The target is the large ribosomal subunit protein uL23 from Vesicomyosocius okutanii subsp. Calyptogena okutanii: MNQEKVLKTLLMPIVSEKMTMLSANNQYAFKVRMDSSKREIKAAVEILLGVNVENVTTLIVKGKKKIFKGRTGSRPNWKKAMVKVSAGQIIDVNRT

The starting binder is a nanobody (VHH): EVQLVESGGGLVQAGGSLRLSCVASGITDGLYNMAWYRQPPGNERDWVATIVGSLTYYADSVKGRFTVSRDNAKNTLYLQMNSLEPEDTATYYCWDYRRMIWGQGTLVTVSS

Computed backbone of the complex, before any changes:
Amino acid sequence: MNQEKVLKTLLMPIVSEKMTMLSANNQYAFKVRMDSSKREIKAAVEILLGVNVENVTTLIVKGKKKIFKGRTGSRPNWKKAMVKVSAGQIIDVNRT
Amino acid sequence: EVQLVESGGGLVQAGGSLRLSCVASGITDGLYNMAWYRQPPGNERDWVATIVGSLTYYADSVKGRFTVSRDNAKNTLYLQMNSLEPEDTATYYCWDYRRMIWGQGTLVTVSS
């Protein structure tokens, strides 16, 4: 099922104070699989959120280095996706 | 306002079972696509399962042991967890894709 692979592309939504400001401009951030493409990310967001995606931008976030018992290690790199959604399809929760 | 509240967590022996619930309040149009995530102590939050319409999807580590379901009449998402292992110890969160909100979390501890 191509849909199963697509849906597994979105690993985690990124929700922060900075992302709250981006949501006012119809932009949202996600942690995605390293092997994901912009096309897969677009499809996943459209299916899961029920919205139209105008643009997808990706970048690789470097894992932080750690030192443990005199040995250097690092957390894995991960891919971040920034997704712009069509106007009028804002995901509206907790509006007063 | 919309809130998600998880419950059903607790202490259970390895090999045991638990059923988690996630109740959505403040909604009038039913549950949409939903997911379960978990955050083991001292680690990042990881995806567990997603429900899209009638279709369900699972992380490889839980496939065959966990079942996600929902009851739209009760605005409730469930996670049935069987054959629990110590590695399943985590705070479990539900996620609403449409509203982009997390629940507060419910702690599951699996002892050996």
């Amino acid at each position: 099922m191509n849909q199963e692979k697509v849906l597994k592309t979105l690993l985690m939504p990124i929700v922060s104070e900075k992302m709250t400001m981006l949501s006012a401009n119809n932009q949202y951030a996600f942690k995605v699989r390293m092997d994901s493409s912009k096309r897969e990310i677009k499809a996943a967001v459209e299916i899961l959120l029920g919205v139209n995606v105008e643009n997808v931008t990706t970048l690789i976030v470097k894992g932080k280095k750690k030192i443990f018992k005199g040995r250097t290690g690092s957390r894995p790199n991960w891919k971040k996706a920034m997704v712009k959604v069509s106007a009028g399809q804002i995901i509206d929760v907790n509006r007063t | 306002e919309v809130q998600l509240v998880e419950s059903g967590g607790g202490l259970v022996q390895a090999g045991g079972s638990l059923r988690l619930s996630c109740v959505a309040s403040g909604i009038t149009d039913g549950l949409y696509n939903m997911a379960w995530y978990r955050q083991p102590p001292g680690n990042e939050r990881d995806w567990v399962a997603t429900i899209v319409g009638s279709l369900t999807y699972y992380a490889d580590s839980v496939k065959g042991r966990f079942t996600v379901s929902r009851d739209n009449a009760k605005n409730t998402l469930y996670l049935q967890m069987n054959s629990l292992e110590p590695e399943d110890t985590a705070t479990y969160y539900c996620w609403d894709y449409r509203r982009m909100i997390w629940g507060q979390g419910t702690l599951v501890t699996v002892s050996s």

Residues are numbered sequentially along each chain, without an antibody numbering scheme. On the target, the site includes helical residues (Gln3, Glu4, Leu7, Lys8 and Ile47 to Leu49), strand residues (among them Leu11 to Pro13, Tyr28, Phe30 and Lys31) and loop residues such as Leu10, Val15 and Ile91 to Asn94. Much of this surface is hydrophobic. The nanobody meets it with all three CDRs and with its framework, where Tyr37 hydrogen-bonds to the backbone of target Leu11 and Glu44 forms a salt bridge with target Lys31.

Every structure and outcome here is a computed prediction, with no affinity measurement behind it. Each mutant is built on the baseline, meaning the best design so far, and is compared with it. All replacements are in the binder.

We begin in CDR2 with Leu55Gly/Tyr57Lys. Leu55 only grazes target Gln3, while Tyr57 lies against target Glu4 and Leu7. The predicted effect is strongly negative, and the starting design remains the baseline. The mutant cannot be placed on the target with any confidence. Losing two largely nonpolar side chains beside the helix may be the cause, but their shares cannot be separated.

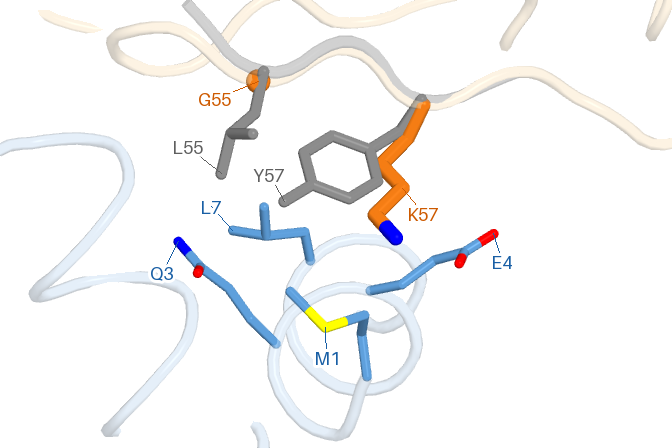
Leu55Gly/Tyr57Lys laid onto the earlier pose near target Gln3, Glu4 and Leu7, with old side chains gray, new ones orange and target residues blue. In every panel, a dashed line is a polar contact in that particular model; the text goes by what most predictions agree on, which may be fewer bonds.

Asn33Ser changes a CDR1 residue that hydrogen-bonds to the backbone of target Ile47 and Leu48. Here the predicted effect is positive, and the mutant becomes the baseline. Serine keeps the bond to Leu48 and also nestles against that residue. Binder Val52, Leu55 and Tyr57 gain contacts with target Leu48, Gln3 and Lys8, respectively, although binder Tyr32 loses its hold on target Leu49 and Gly50. The shorter side chain probably lets CDR2 settle closer.

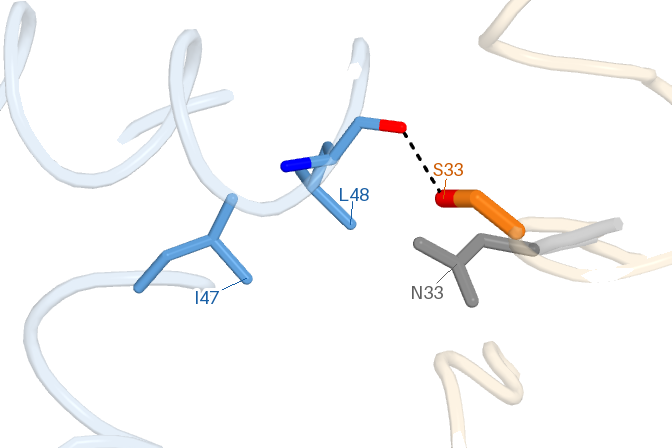
Asn33Ser beside target Ile47 and Leu48.

In CDR3, Tyr97Arg replaces a ring that rests on target Leu48 and Leu49. The result is a large negative predicted effect, so tyrosine stays. No reliable binding pose emerges. A likely explanation is that two leucines offer a charged group nothing to compensate for the water it must shed.

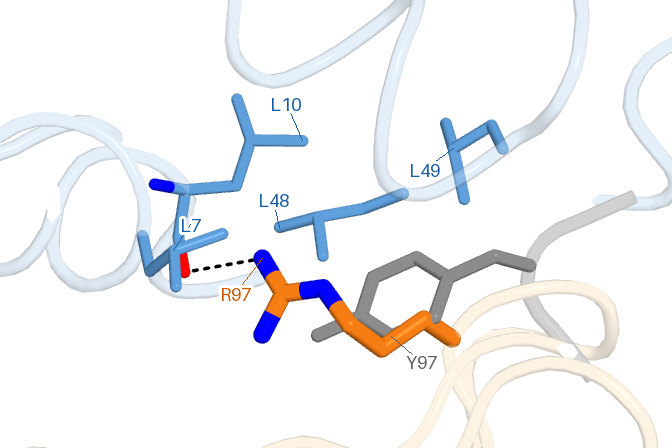
Tyr97Arg with target Leu7, Leu10, Leu48 and Leu49.

Tyr57Trp/Ile101Phe enlarges two side chains. Tyr57 now touches target Glu4, Leu7 and Lys8, and Ile101 in CDR3 brushes target Val93. The predicted effect is strongly negative, and neither replacement is kept. Trp57 retains Leu7 and Lys8 but loses Glu4, while Phe101 reaches target Asn94. Other contacts disappear, including a backbone hydrogen bond from binder Tyr58 to target Lys8. Added bulk may shift the binder, though this pair cannot tell us which ring matters.

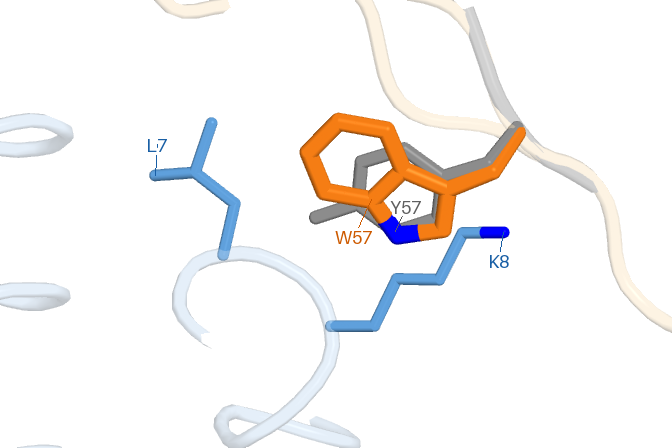
Tyr57Trp near target Leu7 and Lys8, with the old binder laid onto the new pose.

Arg99Gly removes a CDR3 side chain that makes only glancing contact with target Ile91 and Val93. For this mutant the predicted effect is negative, and Arg99 is retained. Glycine skims target Asp92 and Val93, and binder Leu55 loses target Gln3. These small changes explain little; glycine may simply make the loop too flexible.

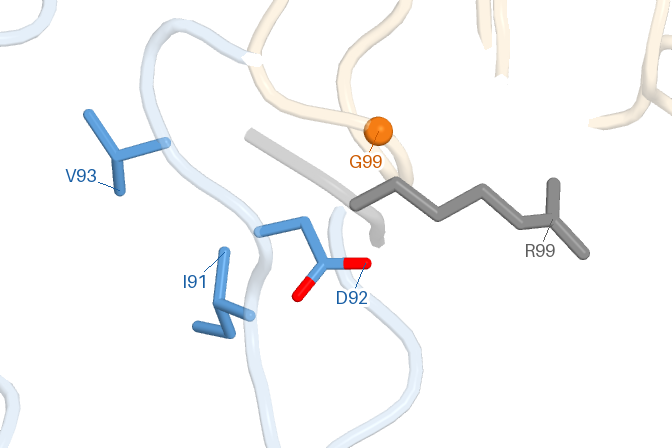
Arg99Gly near target Ile91, Asp92 and Val93.

Tyr57Ile/Met100Trp alters CDR2 and CDR3 together. Tyr57 sits against target Glu4, Leu7 and Lys8, and Met100 against target Tyr28 and Phe30. The pair has a positive predicted effect, and both replacements enter the baseline. Ile57 holds Glu4 and Leu7, while Trp100 keeps both aromatic partners and adds target Pro13 and Val15. Binder Leu55 now meets target Leu7, and binder Lys63 forms a salt bridge with target Glu4. A broad indole plausibly suits the hydrophobic patch and a compact isoleucine the helix, but the credit belongs to the pair.

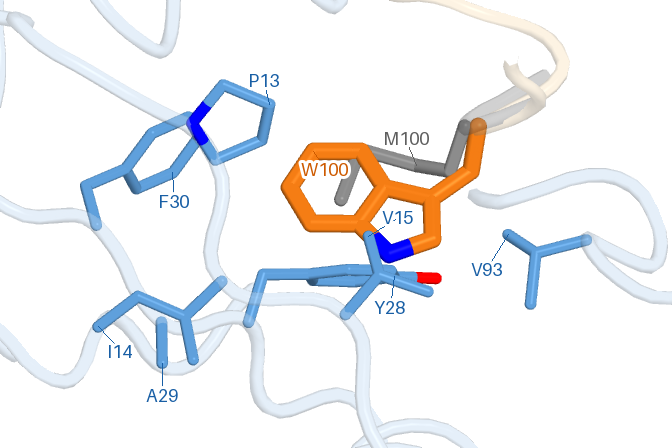
Met100Trp among target Pro13, Val15, Tyr28 and Phe30.

Tyr97Thr puts a small polar residue where the ring covers target Leu48 and Leu49. Its predicted effect is negative, leaving the baseline unchanged. Threonine touches Leu48 and hydrogen-bonds to its backbone, and binder Arg98 gains a bond to the backbone of target Ile47. However, position 97 no longer reaches Leu49, and binder Ser33 and Val52 lose packing contacts. The new hydrogen bonds apparently do not repay the lost nonpolar contact.

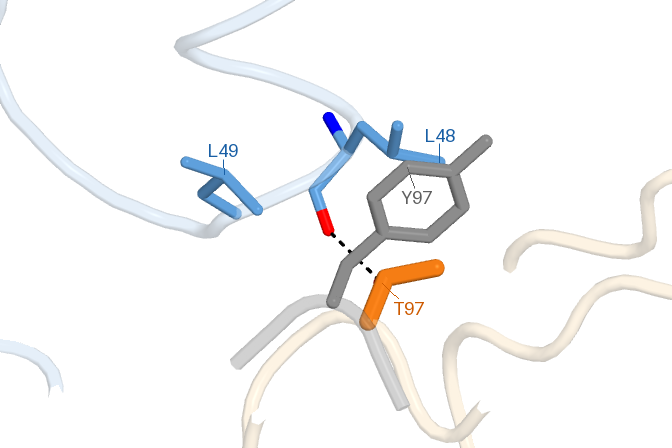
Tyr97Thr beside target Leu48 and Leu49.

Leu55Ile moves the branch point of a side chain that leans on target Leu7. The predicted effect is neutral, and the baseline keeps leucine. Isoleucine only brushes target Gln3 and Leu7, which suggests that close packing here contributes little.

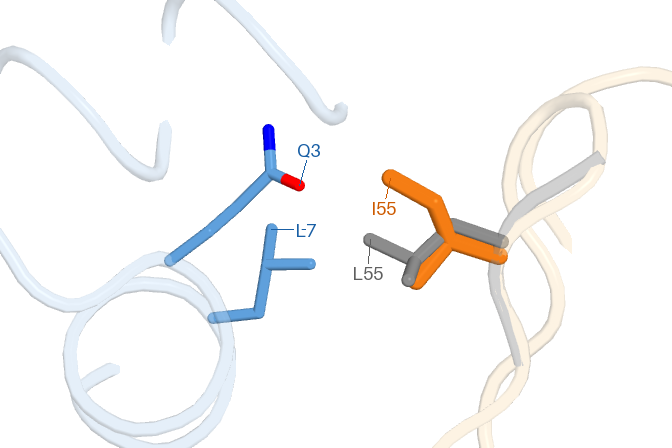
Leu55Ile near target Gln3 and Leu7.

Ile57Trp changes the residue lying against target Glu4 and Leu7. The predicted effect is large and negative, so Ile57 stays. Tryptophan actually touches more of the target, adding Gln3 and Ile47, while binder Leu55 loses target Leu7. The indole may crowd its neighbors, which would also fit the earlier mutant containing Trp57. A longer list of contacts need not mean a better fit.

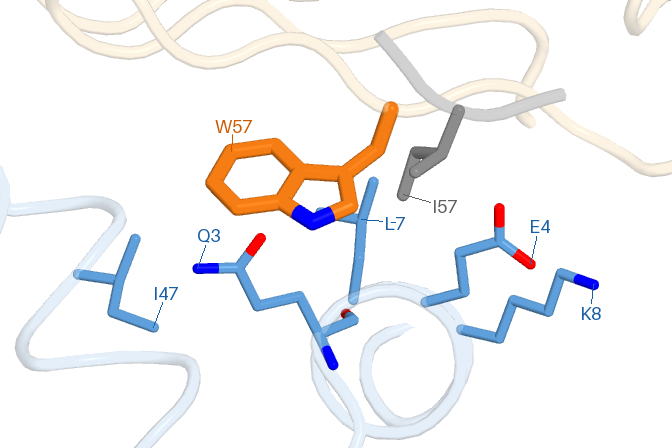
Ile57Trp among target Gln3, Glu4, Leu7, Lys8 and Ile47.

Consider Thr50Gly/Ile101Phe. Thr50 in CDR2 has slight contact with target Leu48, and Ile101 now has no consistent partner. Together they give a negative predicted effect and are dropped. Neither new residue engages the target steadily, and binder Val52 and Leu55 lose target Ile47 and Leu7, respectively. Glycine could loosen CDR2, but a cost from phenylalanine cannot be excluded.

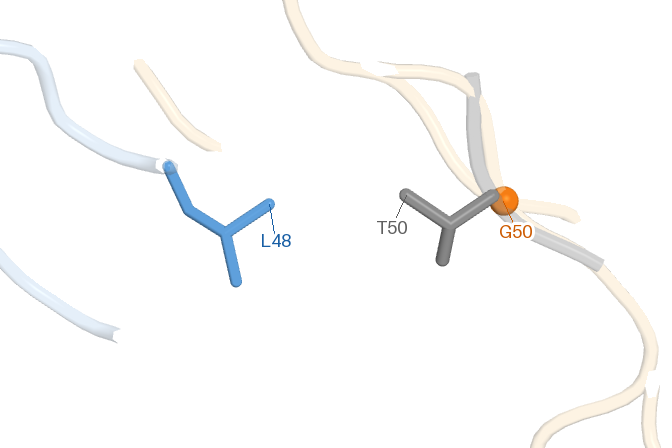
Thr50Gly near target Leu48.

Ser33Thr adds a methyl group to the residue that touches target Leu48 and bonds to its backbone. The predicted effect is negative, and serine remains. Threonine makes the same contacts, though binder Leu55 slips off target Leu7. Since serine also outperforms asparagine, space here is probably tight.

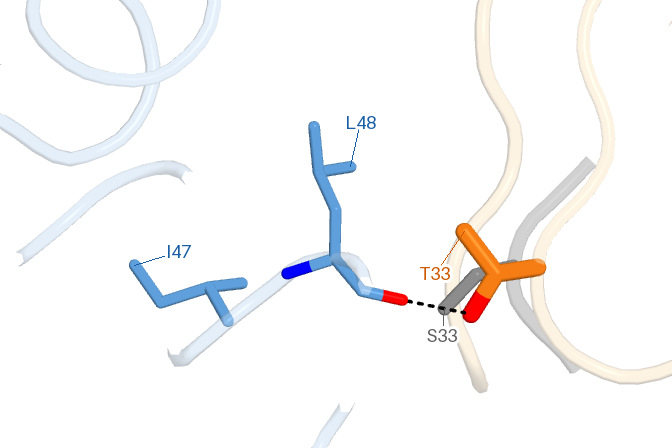
Ser33Thr beside target Ile47 and Leu48.

With Arg99Trp, an aromatic ring replaces a side chain that just reaches target Val93. This gives a negative predicted effect and is not carried forward. Tryptophan finds no lasting partner. Binder Tyr97 and Arg98 both lose target Leu49, and Tyr97 picks up target Phe30. Taken with the glycine mutant, this suggests that position 99 matters indirectly, through the shape of CDR3.

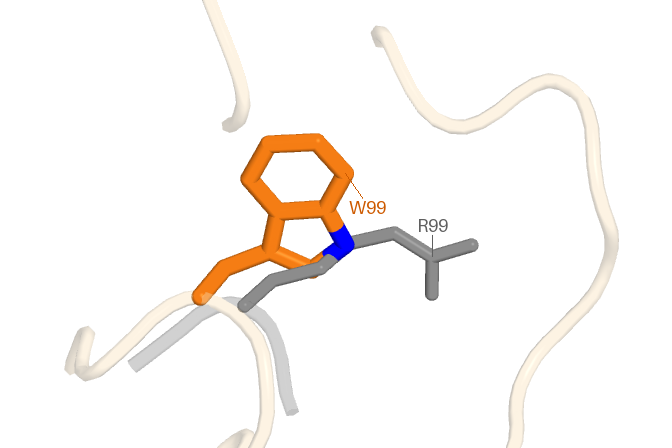
Arg99Trp, with no target residue close enough to be drawn.

Val52Leu/Trp100Met changes two nonpolar contacts. Val52 in CDR2 sits against target Ile47 and Leu48, and Trp100 spans target Pro13, Val15, Tyr28 and Phe30. The predicted effect of the pair is negative, so the baseline stands. Leu52 trades Leu48 for target Leu7. Met100 gives up Pro13 and Val15 and touches target Leu49 and Val93 instead. Either shift could weaken the fit, so this does not isolate the value of tryptophan.

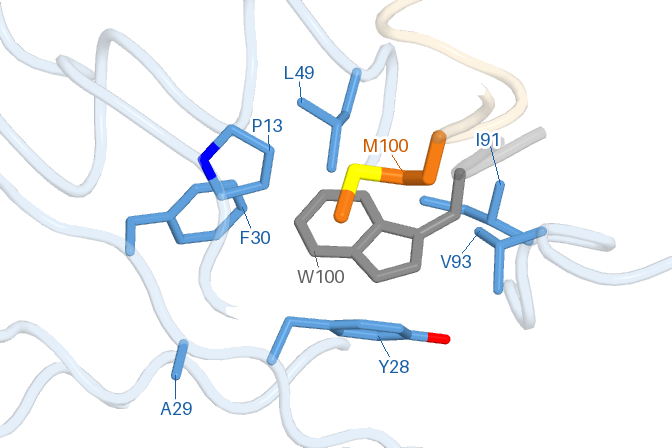
Trp100Met among target Pro13, Tyr28, Phe30, Leu49 and Val93.

Ile101Leu concerns a residue with no regular contact with the target. There is essentially no predicted effect, and isoleucine is kept. Leucine finds no steady partner either, so an exchange between similar side chains has little to disturb.

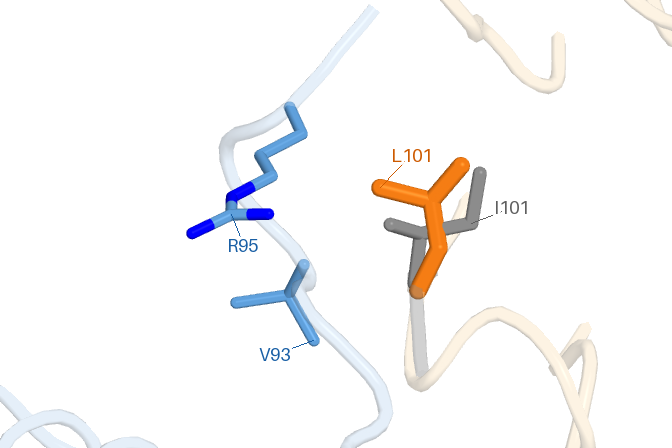
Ile101Leu near target Val93 and Arg95.

Tyr97Gln places a neutral amide where tyrosine lies across target Leu48 and Leu49. The predicted effect proves negative, and Tyr97 remains. Glutamine reaches only Leu48, and binder Ser33 no longer packs against that leucine. Like threonine, it seems to offer too little nonpolar surface to cover both leucines.

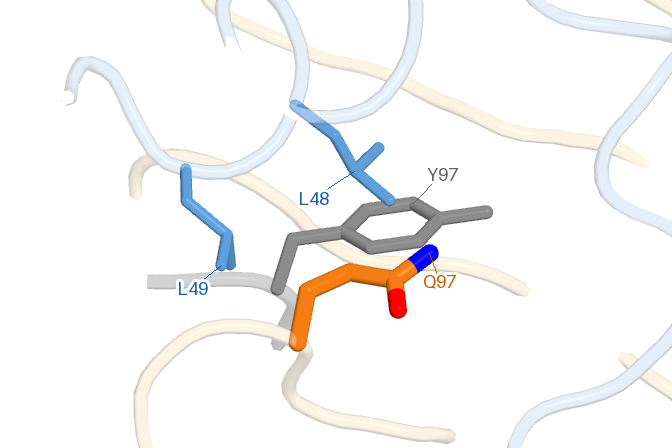
Tyr97Gln beside target Leu48 and Leu49.

Leu55Ile/Tyr97Lys combines replacements at Leu55, which touches target Leu7, and Tyr97, which touches target Leu48 and Leu49. A strongly negative predicted effect leaves the baseline in place. The modelling yields no dependable complex. Because Leu55Ile alone is neutral on this same baseline, lysine is the likely cause. As with arginine, a positive charge appears poorly suited to the leucine pair.

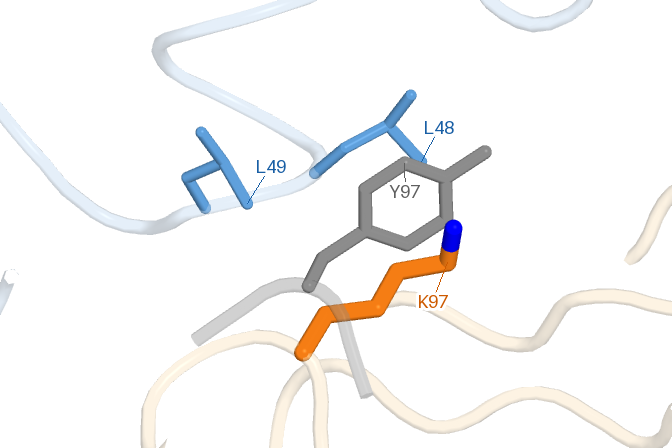
Tyr97Lys with target Leu48 and Leu49.

Val52Met lengthens the side chain in contact with target Ile47 and Leu48. Its predicted effect is negative, and valine stays. Methionine touches the same two residues, so the contacts do not explain the difference. A short, rigid side chain may fit with less strain, which is also consistent with the mutant containing Leu52.

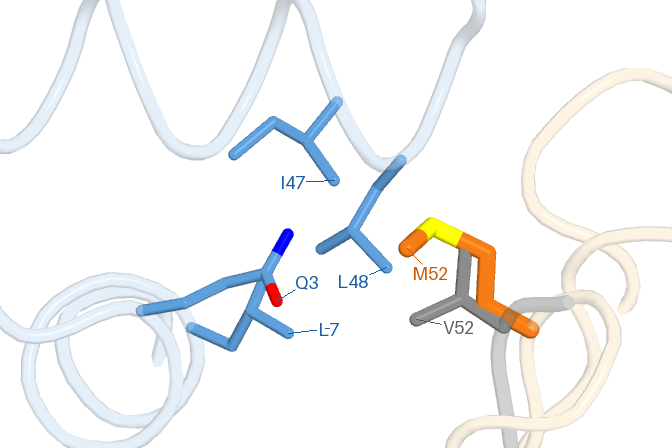
Val52Met among target Gln3, Leu7, Ile47 and Leu48.

Thr50Lys puts a long, charged side chain where threonine only grazes target Leu48. The predicted effect is positive, and this mutant becomes the baseline. Lysine hydrogen-bonds to the backbone of target Leu7 and Leu10. Binder Trp47 gains contact with target Leu11, although the backbone bond from binder Tyr58 to target Lys8 is lost. Lysine probably succeeds by reaching carbonyl oxygens near the end of the helix, which give its charge the partners it would lack at position 97.

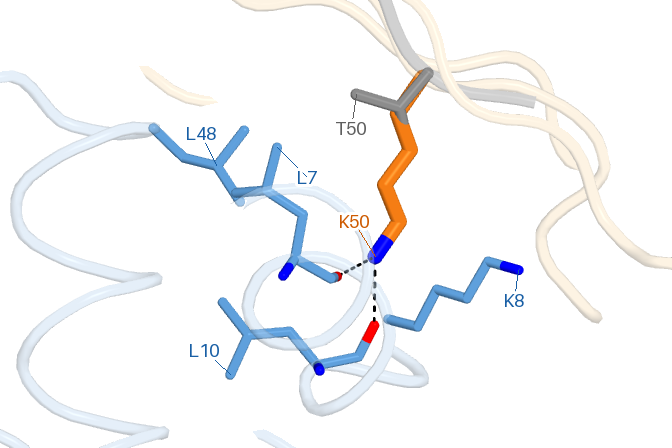
Thr50Lys among target Leu7, Lys8, Leu10 and Leu48.

The best design overall carries Asn33Ser/Thr50Lys/Tyr57Ile/Met100Trp. Its predicted advantage over the start is large, and its interface is modelled with confidence.

Its sequence is: EVQLVESGGGLVQAGGSLRLSCVASGITDGLYSMAWYRQPPGNERDWVAKIVGSLTIYADSVKGRFTVSRDNAKNTLYLQMNSLEPEDTATYYCWDYRRWIWGQGTLVTVSS

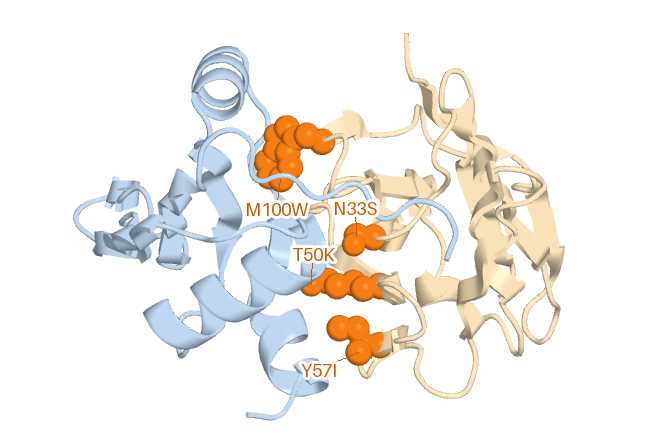
The final complex, with the target pale blue, the binder pale orange and the side chains that differ from the start as orange spheres.

For this target, the predictions favor broad hydrophobic cover from CDR3. Tyrosine at binder position 97 spans target Leu48 and Leu49, and every smaller polar or positively charged alternative tried there does worse. Trp100, adopted together with Ile57, covers target Pro13, Val15, Tyr28 and Phe30. Binder Trp95, Tyr37 and Trp102 add aromatic contacts around target Pro13, while Glu44 and Asp60 form salt bridges with target Lys31 and Lys8, though none of these five has been varied.

Against the target helices, the predictions favor compact aliphatic residues: valine at binder position 52, isoleucine at 57, and leucine or isoleucine at 55. Polar side chains do well where they can reach the target backbone and fit the space, as the small Ser33 does at Leu48 and the long Lys50 does at Leu7 and Leu10. Arg99 is best retained despite its scant contact, and position 101 accepts isoleucine or leucine. The changes to avoid most are a positive charge at 97 and tryptophan at 57, followed by extra bulk at 33 or 52.